# Mutating a minibinder against a Saccharibacillus DinB family protein

The target is a DinB family protein from Saccharibacillus.

Target sequence: MGEREQRLHEYGRWIETMRALERKRESFWDRALGEGKWTLREMVAHIVEWDCHFYGNAVKKTAEGQATTLKRQNVDLFNAKASAAGLMLSGAELASRAVAVRELLMRTVGGMPDETYQRIAVQPDGLTFQPESFLRDSIRHDRHHLEQLRTLGRL

Starting binder sequence: SDEDERNSLRRYFKDSDADADESADELIRELERDIYALEQADDAGEIEALEDEIMIKLVKLLRKYRRNPGQPEKVEELREMIRKLLLELAAV

The predicted pose of the binder on its target:
Amino acid sequence: MGEREQRLHEYGRWIETMRALERKRESFWDRALGEGKWTLREMVAHIVEWDCHFYGNAVKKTAEGQATTLKRQNVDLFNAKASAAGLMLSGAELASRAVAVRELLMRTVGGMPDETYQRIAVQPDGLTFQPESFLRDSIRHDRHHLEQLRTLGRL
Amino acid sequence: SDEDERNSLRRYFKDSDADADESADELIRELERDIYALEQADDAGEIEALEDEIMIKLVKLLRKYRRNPGQPEKVEELREMIRKLLLELAAV
């Protein structure tokens, strides 16, 4: 199995986790992941909103041969808006969205030519995007949050 | 650092899941000031900036009340405030 295929397999573990969480009660979704940490709902909403942002502005654009349109974000504001948006959704709805956007990311990155997968794009404002490092860093970020989830006693 | 700035993904994933140091009382006082300023604002840019700040503080406050589960009525009140603000932001 090639390096990209191995990473996509690991990246897809997020989907398995979301499917397992889909049936949990709303009270489970509102439990904090630790002292002073986000709730499960907030953590999942955070990843969903960043996945959507990167899909629409970078991954899809790159696969279509278009320039990326990433925007510099006030990270605290972006994450607060993600938390707030999660409050408008049930856990099941949020899990469903998490699965849908992650599947789009995986199919799109998996379908790229090797040259595209490895190419570093640079926007005029200096922001960069590379599918290879995006996948690697997203897996590491997922692991961080999935480790927090273990404090809730189920995965 | 310079590596973090060049790696746009790391910029977005850095430590934003930690709780704030502000007390609930301090957040409430700040929210009251921001809401009063919002009521007086008539510039679209100023309004948007205040709404953004209010959203951040409401979410921080909600997180603190969830950490102290003996206040479910406060949690529900804050959820409703956040819901209303999200609808106002979406209407723009």

All structures and binding outcomes here are computational estimates, and none has been measured.

## Step 1: glutamate in place of Asn7

Q: What does a negative charge in the binder's first helix do?

A: Predicted binding is unchanged, so the starting sequence remains the working design. Neither version is placed reliably on the target, leaving no contacts to compare.

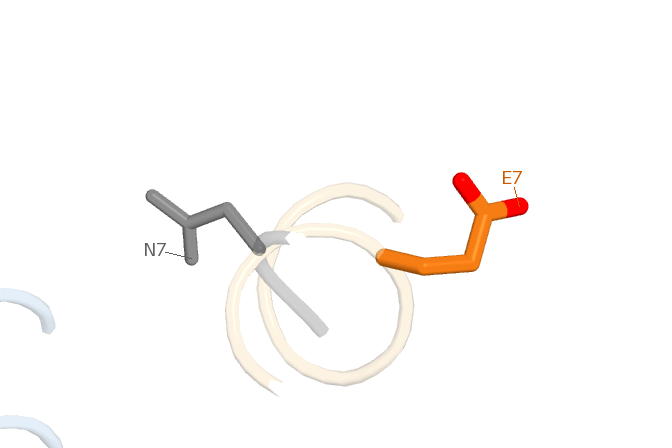
Glutamate (orange) in place of Asn7 (gray, overlaid on the new pose), with no target residue (blue in other close-ups) near enough to draw. The close-ups each come from a single predicted structure, whose polar contacts are dashed; the text goes by what most predictions agree on, which may be fewer bonds.

## Step 2: lysine in place of Arg67

Q: Does exchanging positive side chains in a binder loop matter?

A: Affinity is expected to stay about the same. The charge is conserved, and the docking remains uncertain.

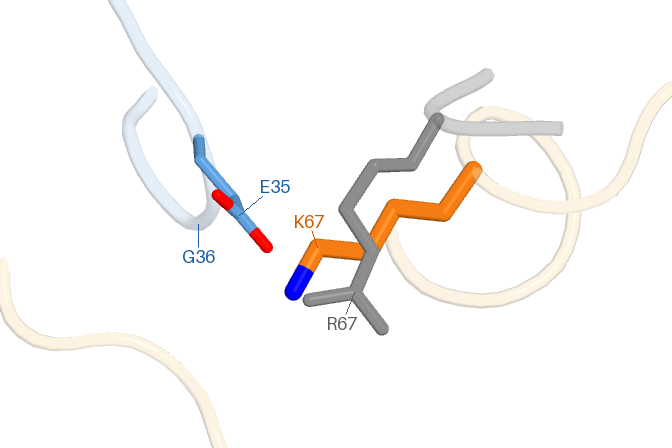
Lysine in place of Arg67, with target Glu35 and Gly36.

## Step 3: tyrosine in place of Ser8

Q: How does an aromatic ring fare between the binder's first two helices?

A: It leaves predicted binding unchanged. The larger side chain brings no defined binding position.

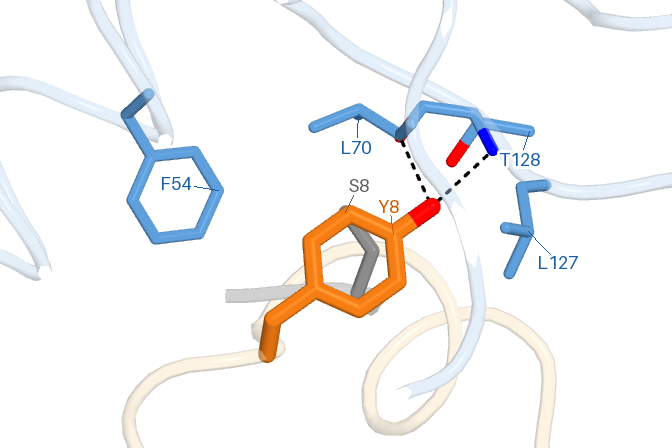
Tyrosine in place of Ser8, with target Phe54, Leu70, Leu127 and Thr128.

## Step 4: arginine in place of Tyr12, aspartate in place of Ser16, leucine in place of Met55

Q: What follows from new charges in and after helix 2, plus a hydrophobic swap in helix 4?

A: No real change in affinity is predicted. The complex is still too uncertain to interpret.

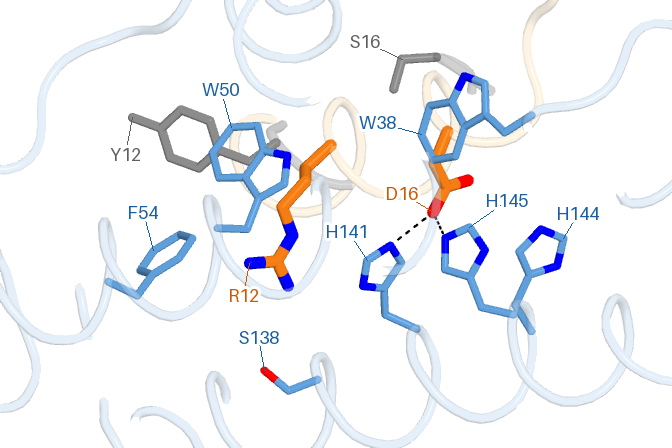
Arginine in place of Tyr12 and aspartate in place of Ser16, with target Trp38, Trp50, Phe54 and His141.

## Step 5: proline in place of Leu9 and Phe13, glycine in place of Arg11

Q: How does the binder respond to these mutations in helix 2?

A: Predicted binding is unchanged. Proline and glycine often destabilize helices, but there is no dependable interface here to lose.

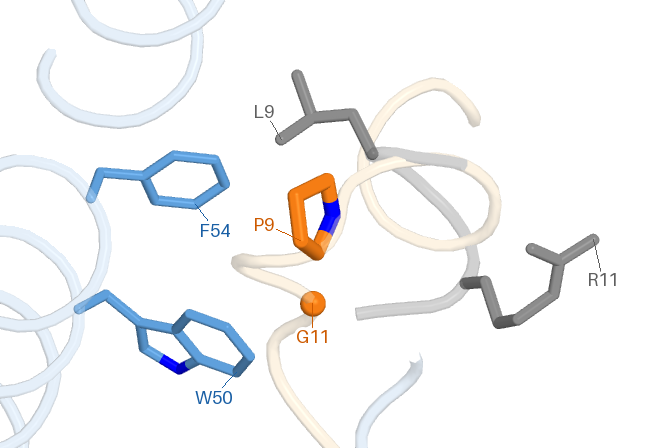
Overlay of proline in place of Leu9 and glycine in place of Arg11, with target Trp50 and Phe54.

## Step 6: tyrosine in place of Ile82

Q: What does an aromatic side chain do at this site in helix 5?

A: It is predicted to impair binding. The ring may fit less well than isoleucine, though neither version docks reliably enough to show why.

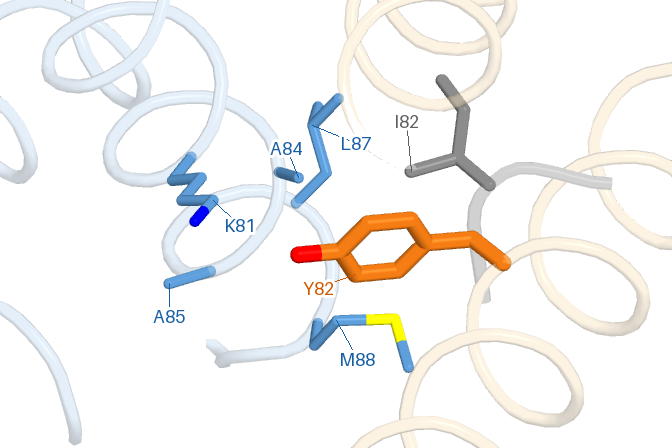
Tyrosine in place of Ile82, with target Lys81, Ala84, Ala85, Leu87 and Met88.

## Step 7: glutamine in place of Ser8, tryptophan in place of Tyr12, serine in place of Ile82

Q: What if two side chains in and near helix 2 grow while one in helix 5 shrinks?

A: The combination is expected to reduce affinity. Losing hydrophobic bulk at position 82 could contribute, but no trustworthy contacts separate the mutations.

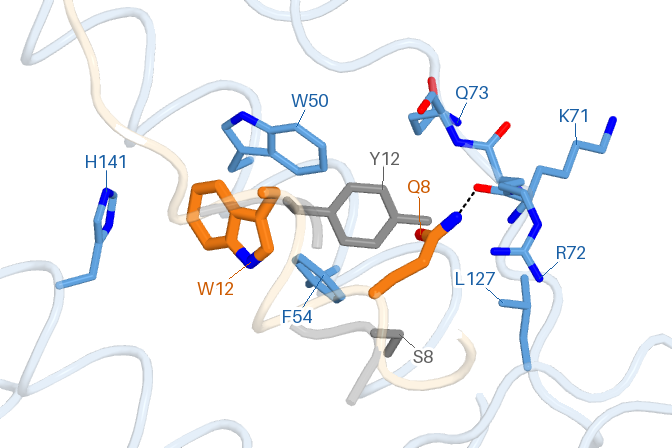
Tryptophan in place of Tyr12 and glutamine in place of Ser8, with target Trp50, Phe54, Gln73 and Leu127.

## Step 8: valine in place of Asn7, leucine in place of Ile82

Q: How do these aliphatic replacements in helices 1 and 5 fare?

A: Predicted binding is unchanged, and the docking stays unresolved. Comparison with tyrosine and serine suggests that position 82 prefers a medium-sized aliphatic side chain.

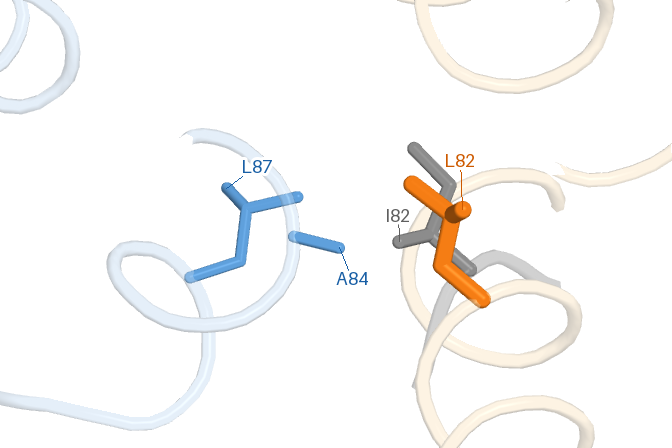
Leucine in place of Ile82, with target Ala84 and Leu87.

## Step 9: tyrosine in place of Leu86

Q: What does an aromatic ring do one turn further along helix 5?

A: It is expected to enhance affinity greatly, and this becomes the working design. The previously unsettled binder now takes a defined position, with Tyr86 resting against target Ala84, Ala85 and Met88. The small alanines plausibly let a broad ring lie close to the target helix, while methionine offers a flexible nonpolar partner.

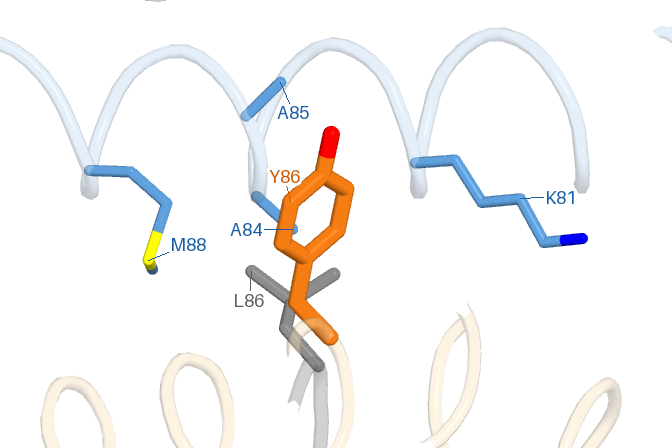
Tyrosine in place of Leu86, with target Lys81, Ala84, Ala85 and Met88.

## Step 10: phenylalanine in place of Val59

Q: Does a larger hydrophobic residue in helix 4 make a difference?

A: Predicted affinity holds level, so valine stays. Valine meets target Ala80, whereas the ring also reaches Ser83, Ala84 and Leu87. Meanwhile, binder Arg63 loses a salt bridge to target Glu42 and a hydrogen bond to target Ser83, perhaps offsetting the added packing.

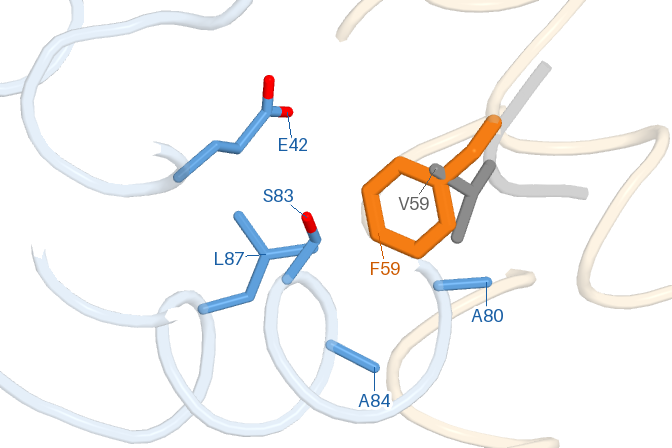
Phenylalanine in place of Val59, with target Glu42, Ala80, Ser83, Ala84 and Leu87.

## Step 11: glutamine in place of Tyr12, leucine in place of Phe13, methionine in place of Leu89

Q: What happens when helix 2 exchanges two rings and helix 5 takes a methionine?

A: Predicted binding is unchanged, although the binder shifts. Tyr12 lies against target Trp50 and Phe54, while Gln12 only grazes His46 and Trp50. Leu13 keeps the contact with target His141 and adds a backbone hydrogen bond to it, and either residue at 89 just brushes target Lys81. Binder Arg11 also leaves the like-charged target Arg72, so gains and losses may cancel.

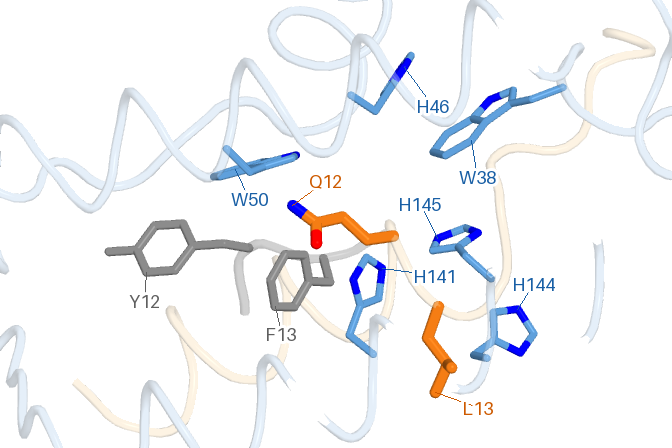
Overlay of glutamine in place of Tyr12 and leucine in place of Phe13, with target His46, Trp50 and His141.

## Step 12: asparagine in place of Arg10 and Asp52, lysine in place of Arg83

Q: What comes of replacing charged residues in helices 2, 4 and 5?

A: Predicted binding is improved, and all three mutations are carried forward. Asn10 gives up arginine's faint contact with target Asp137. Asn52 stays against target Leu77 but loses aspartate's salt bridge to Lys81. Binder Lys83 covers target Leu87 as well as the Met88 that arginine touches, and Val59 now reaches target Ser83. Broader packing may outweigh the lost bridge, but no single mutation can be credited.

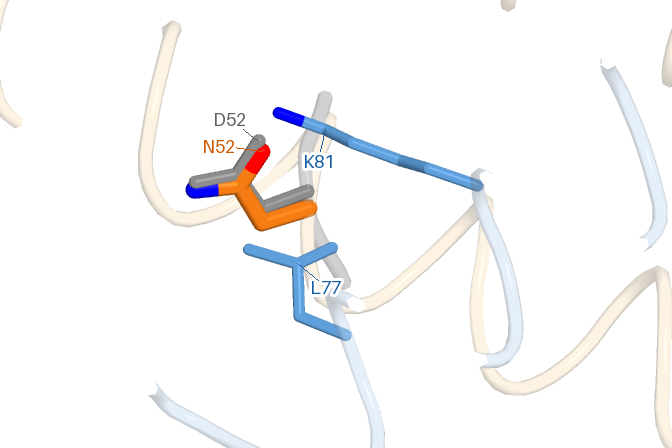
Asparagine in place of Asp52, with target Leu77 and Lys81.

## Step 13: leucine in place of Met55

Q: Does side-chain branching matter here in helix 4?

A: Affinity is expected to remain similar, so methionine stays. Leucine keeps target Ala80 and trades Ala84 for Lys81, which binder Tyr86 now also contacts. Either nonpolar residue seems to suit this surface.

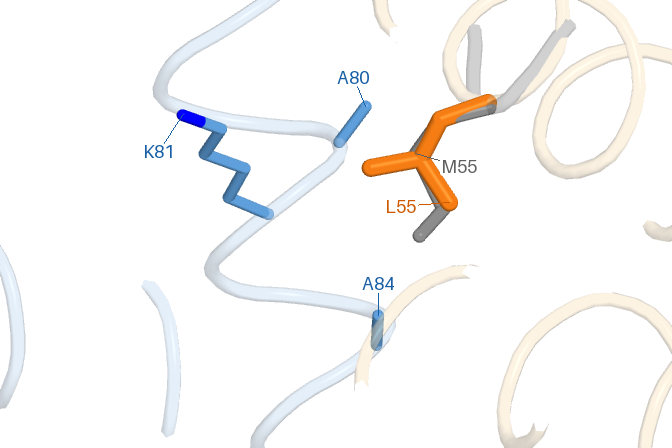
Leucine in place of Met55, with target Ala80, Lys81 and Ala84.

## Step 14: arginine in place of Asn52, tryptophan in place of Ile56, valine in place of Leu89

Q: How do larger residues in helix 4 and a smaller one in helix 5 fare?

A: The variant is predicted to bind far more weakly and is dropped. Arg52 loosens asparagine's contact with target Leu77, and Val89 loses a marginal one with Lys81. Trp56 adds target Ala80 to isoleucine's partners, Asp76 and Leu77. Elsewhere, binder Arg6 loses its backbone hydrogen bond to target Thr128, and binder Asp17 and Met55 part from Trp38 and Ala80, respectively. Added bulk may disturb the wider fit, though the cause is not isolated.

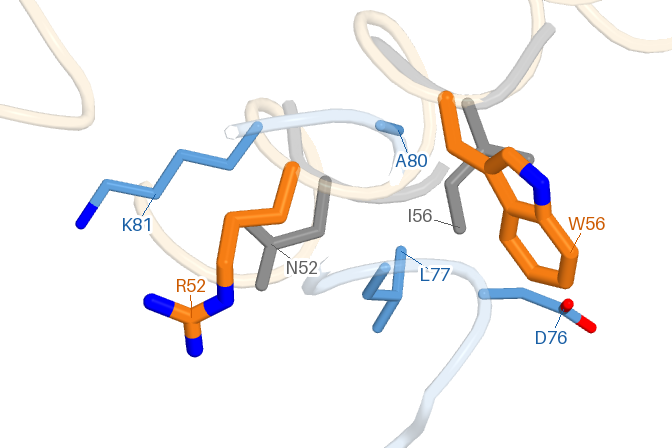
Tryptophan in place of Ile56 and arginine in place of Asn52, with target Asp76, Leu77, Ala80 and Lys81.

## Step 15: aspartate in place of Ser16, asparagine in place of Asp17, alanine in place of Arg67

Q: What does redistributing charge in the binder's loops do?

A: Predicted binding is unchanged. Asp16 sits more fully against target Trp38 than serine does, and binder Ser8 gains a hydrogen bond to the target's Thr128 backbone. However, Asn17 merely skims target Lys37, giving up Trp38 and a hydrogen bond to Gln148, while Ala67 loses target Glu35 and Gly36. These effects may balance.

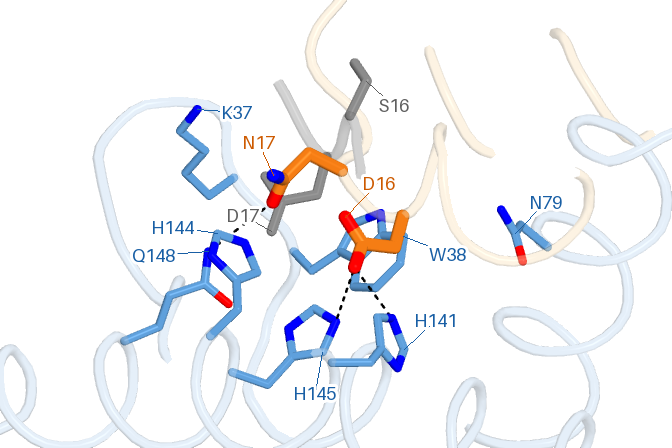
Asparagine in place of Asp17 and aspartate in place of Ser16, with target Lys37, Trp38, His145 and Gln148.

## Step 16: leucine in place of Asn7, proline in place of Leu9

Q: What follows from these mutations where helices 1 and 2 meet?

A: Little change in affinity is predicted, and neither is kept. Asn7 lightly touches target Ile120, Thr128, Ser133 and Asp137, whereas Leu7 settles against target Leu70 and Leu127. Pro9 retains target Phe54, Phe134 and Asp137 and adds Ser138. Proline may be tolerated because it sits at the start of a helix.

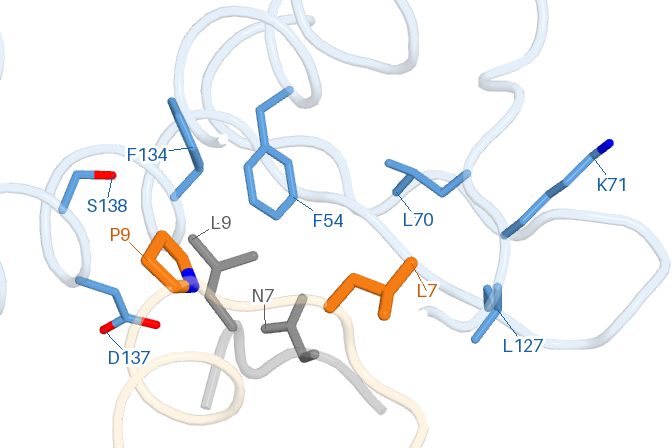
Proline in place of Leu9 and leucine in place of Asn7, with target Phe54, Leu70, Leu127 and Phe134.

## Step 17: aspartate in place of Ser16, phenylalanine in place of Val59

Q: How do these loop and helix 4 mutations behave together?

A: The pair is predicted to improve binding and joins the working design. Where serine only grazes target Trp38, Asp16 nestles against Trp38 and His46 and hydrogen-bonds to His46, His141 and His145, whose rings are natural partners for a carboxylate. Phe59 extends valine's contacts with target Ala80 and Ser83 to Ala84 and Leu87.

Binder Leu9 gains a backbone hydrogen bond to target Asp137, and Asp17 meets target Lys37. Binder Arg63 trades its salt bridge with Glu42 for a hydrogen bond to the target's Gly36 backbone. Neither mutation brings a predicted gain in its earlier settings, so the benefit may depend on their pairing or on surrounding residues.

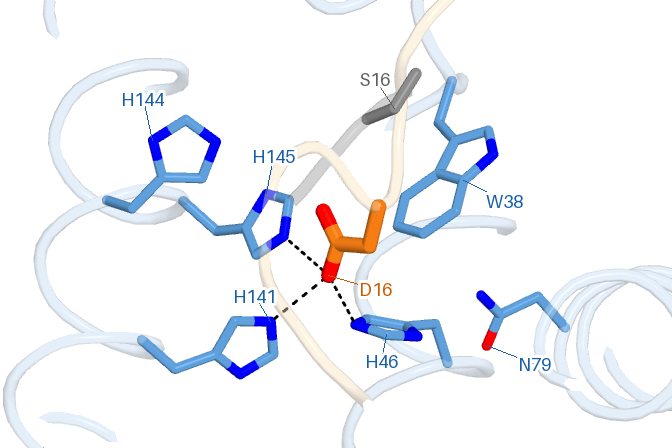
Aspartate in place of Ser16, with target Trp38, His46, His141 and His145.

## Step 18: proline in place of Asp19

Q: What does stiffening the loop after helix 2 do?

A: Predicted binding is reduced, so aspartate stays. Proline loses only a glancing contact with target Gly36, but binder Asp17 also leaves target His145, and Arg63 loses its hydrogen bond to Gly36. The constrained backbone may reshape the loop and displace its neighbours.

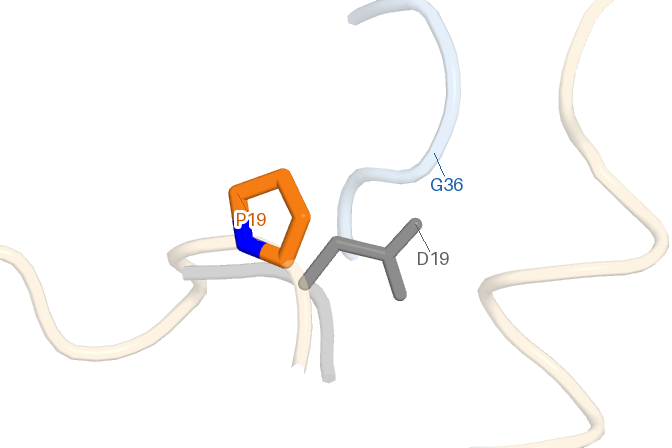
Proline in place of Asp19, with target Gly36.

## The resulting design and what the target wants

The best design comes from step 17 and is predicted to bind far more tightly than the start. Its new residues are Asn10, Asp16, Asn52, Phe59, Lys83 and Tyr86.

Final binder sequence: SDEDERNSLNRYFKDDDADADESADELIRELERDIYALEQADDAGEIEALENEIMIKLFKLLRKYRRNPGQPEKVEELREMIKKLYLELAAV

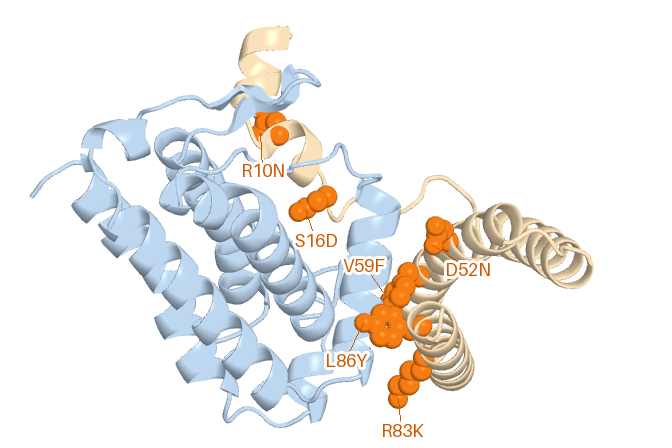
The final complex, with the target pale blue, the binder pale orange and mutated side chains as orange spheres.

The predictions favor nonpolar packing along the target helix from Leu77 to Met88. Tyrosine at binder position 86 is the clearest single gain. Around it, the modelled interface uses isoleucine at 56, methionine or leucine at 55, phenylalanine or valine at 59, a medium-sized aliphatic residue at 82 and lysine at 83.

On a second patch, the binder's hydrophobic Leu9, Tyr12 and Phe13 cover target Trp50, Phe54 and Phe134, although these positions tolerate substitution. The favored design also presents Asp16 to the target's histidines and Asp17 to its Lys37 and Gln148, while binder Arg66, Arg67 and Arg79 form salt bridges with target Glu42, Glu35 and Asp30, respectively.

The predictions disfavor tyrosine at 82 and proline at 19. They also argue against serine at 82 and against arginine at 52 with tryptophan at 56, though these appear only alongside other mutations.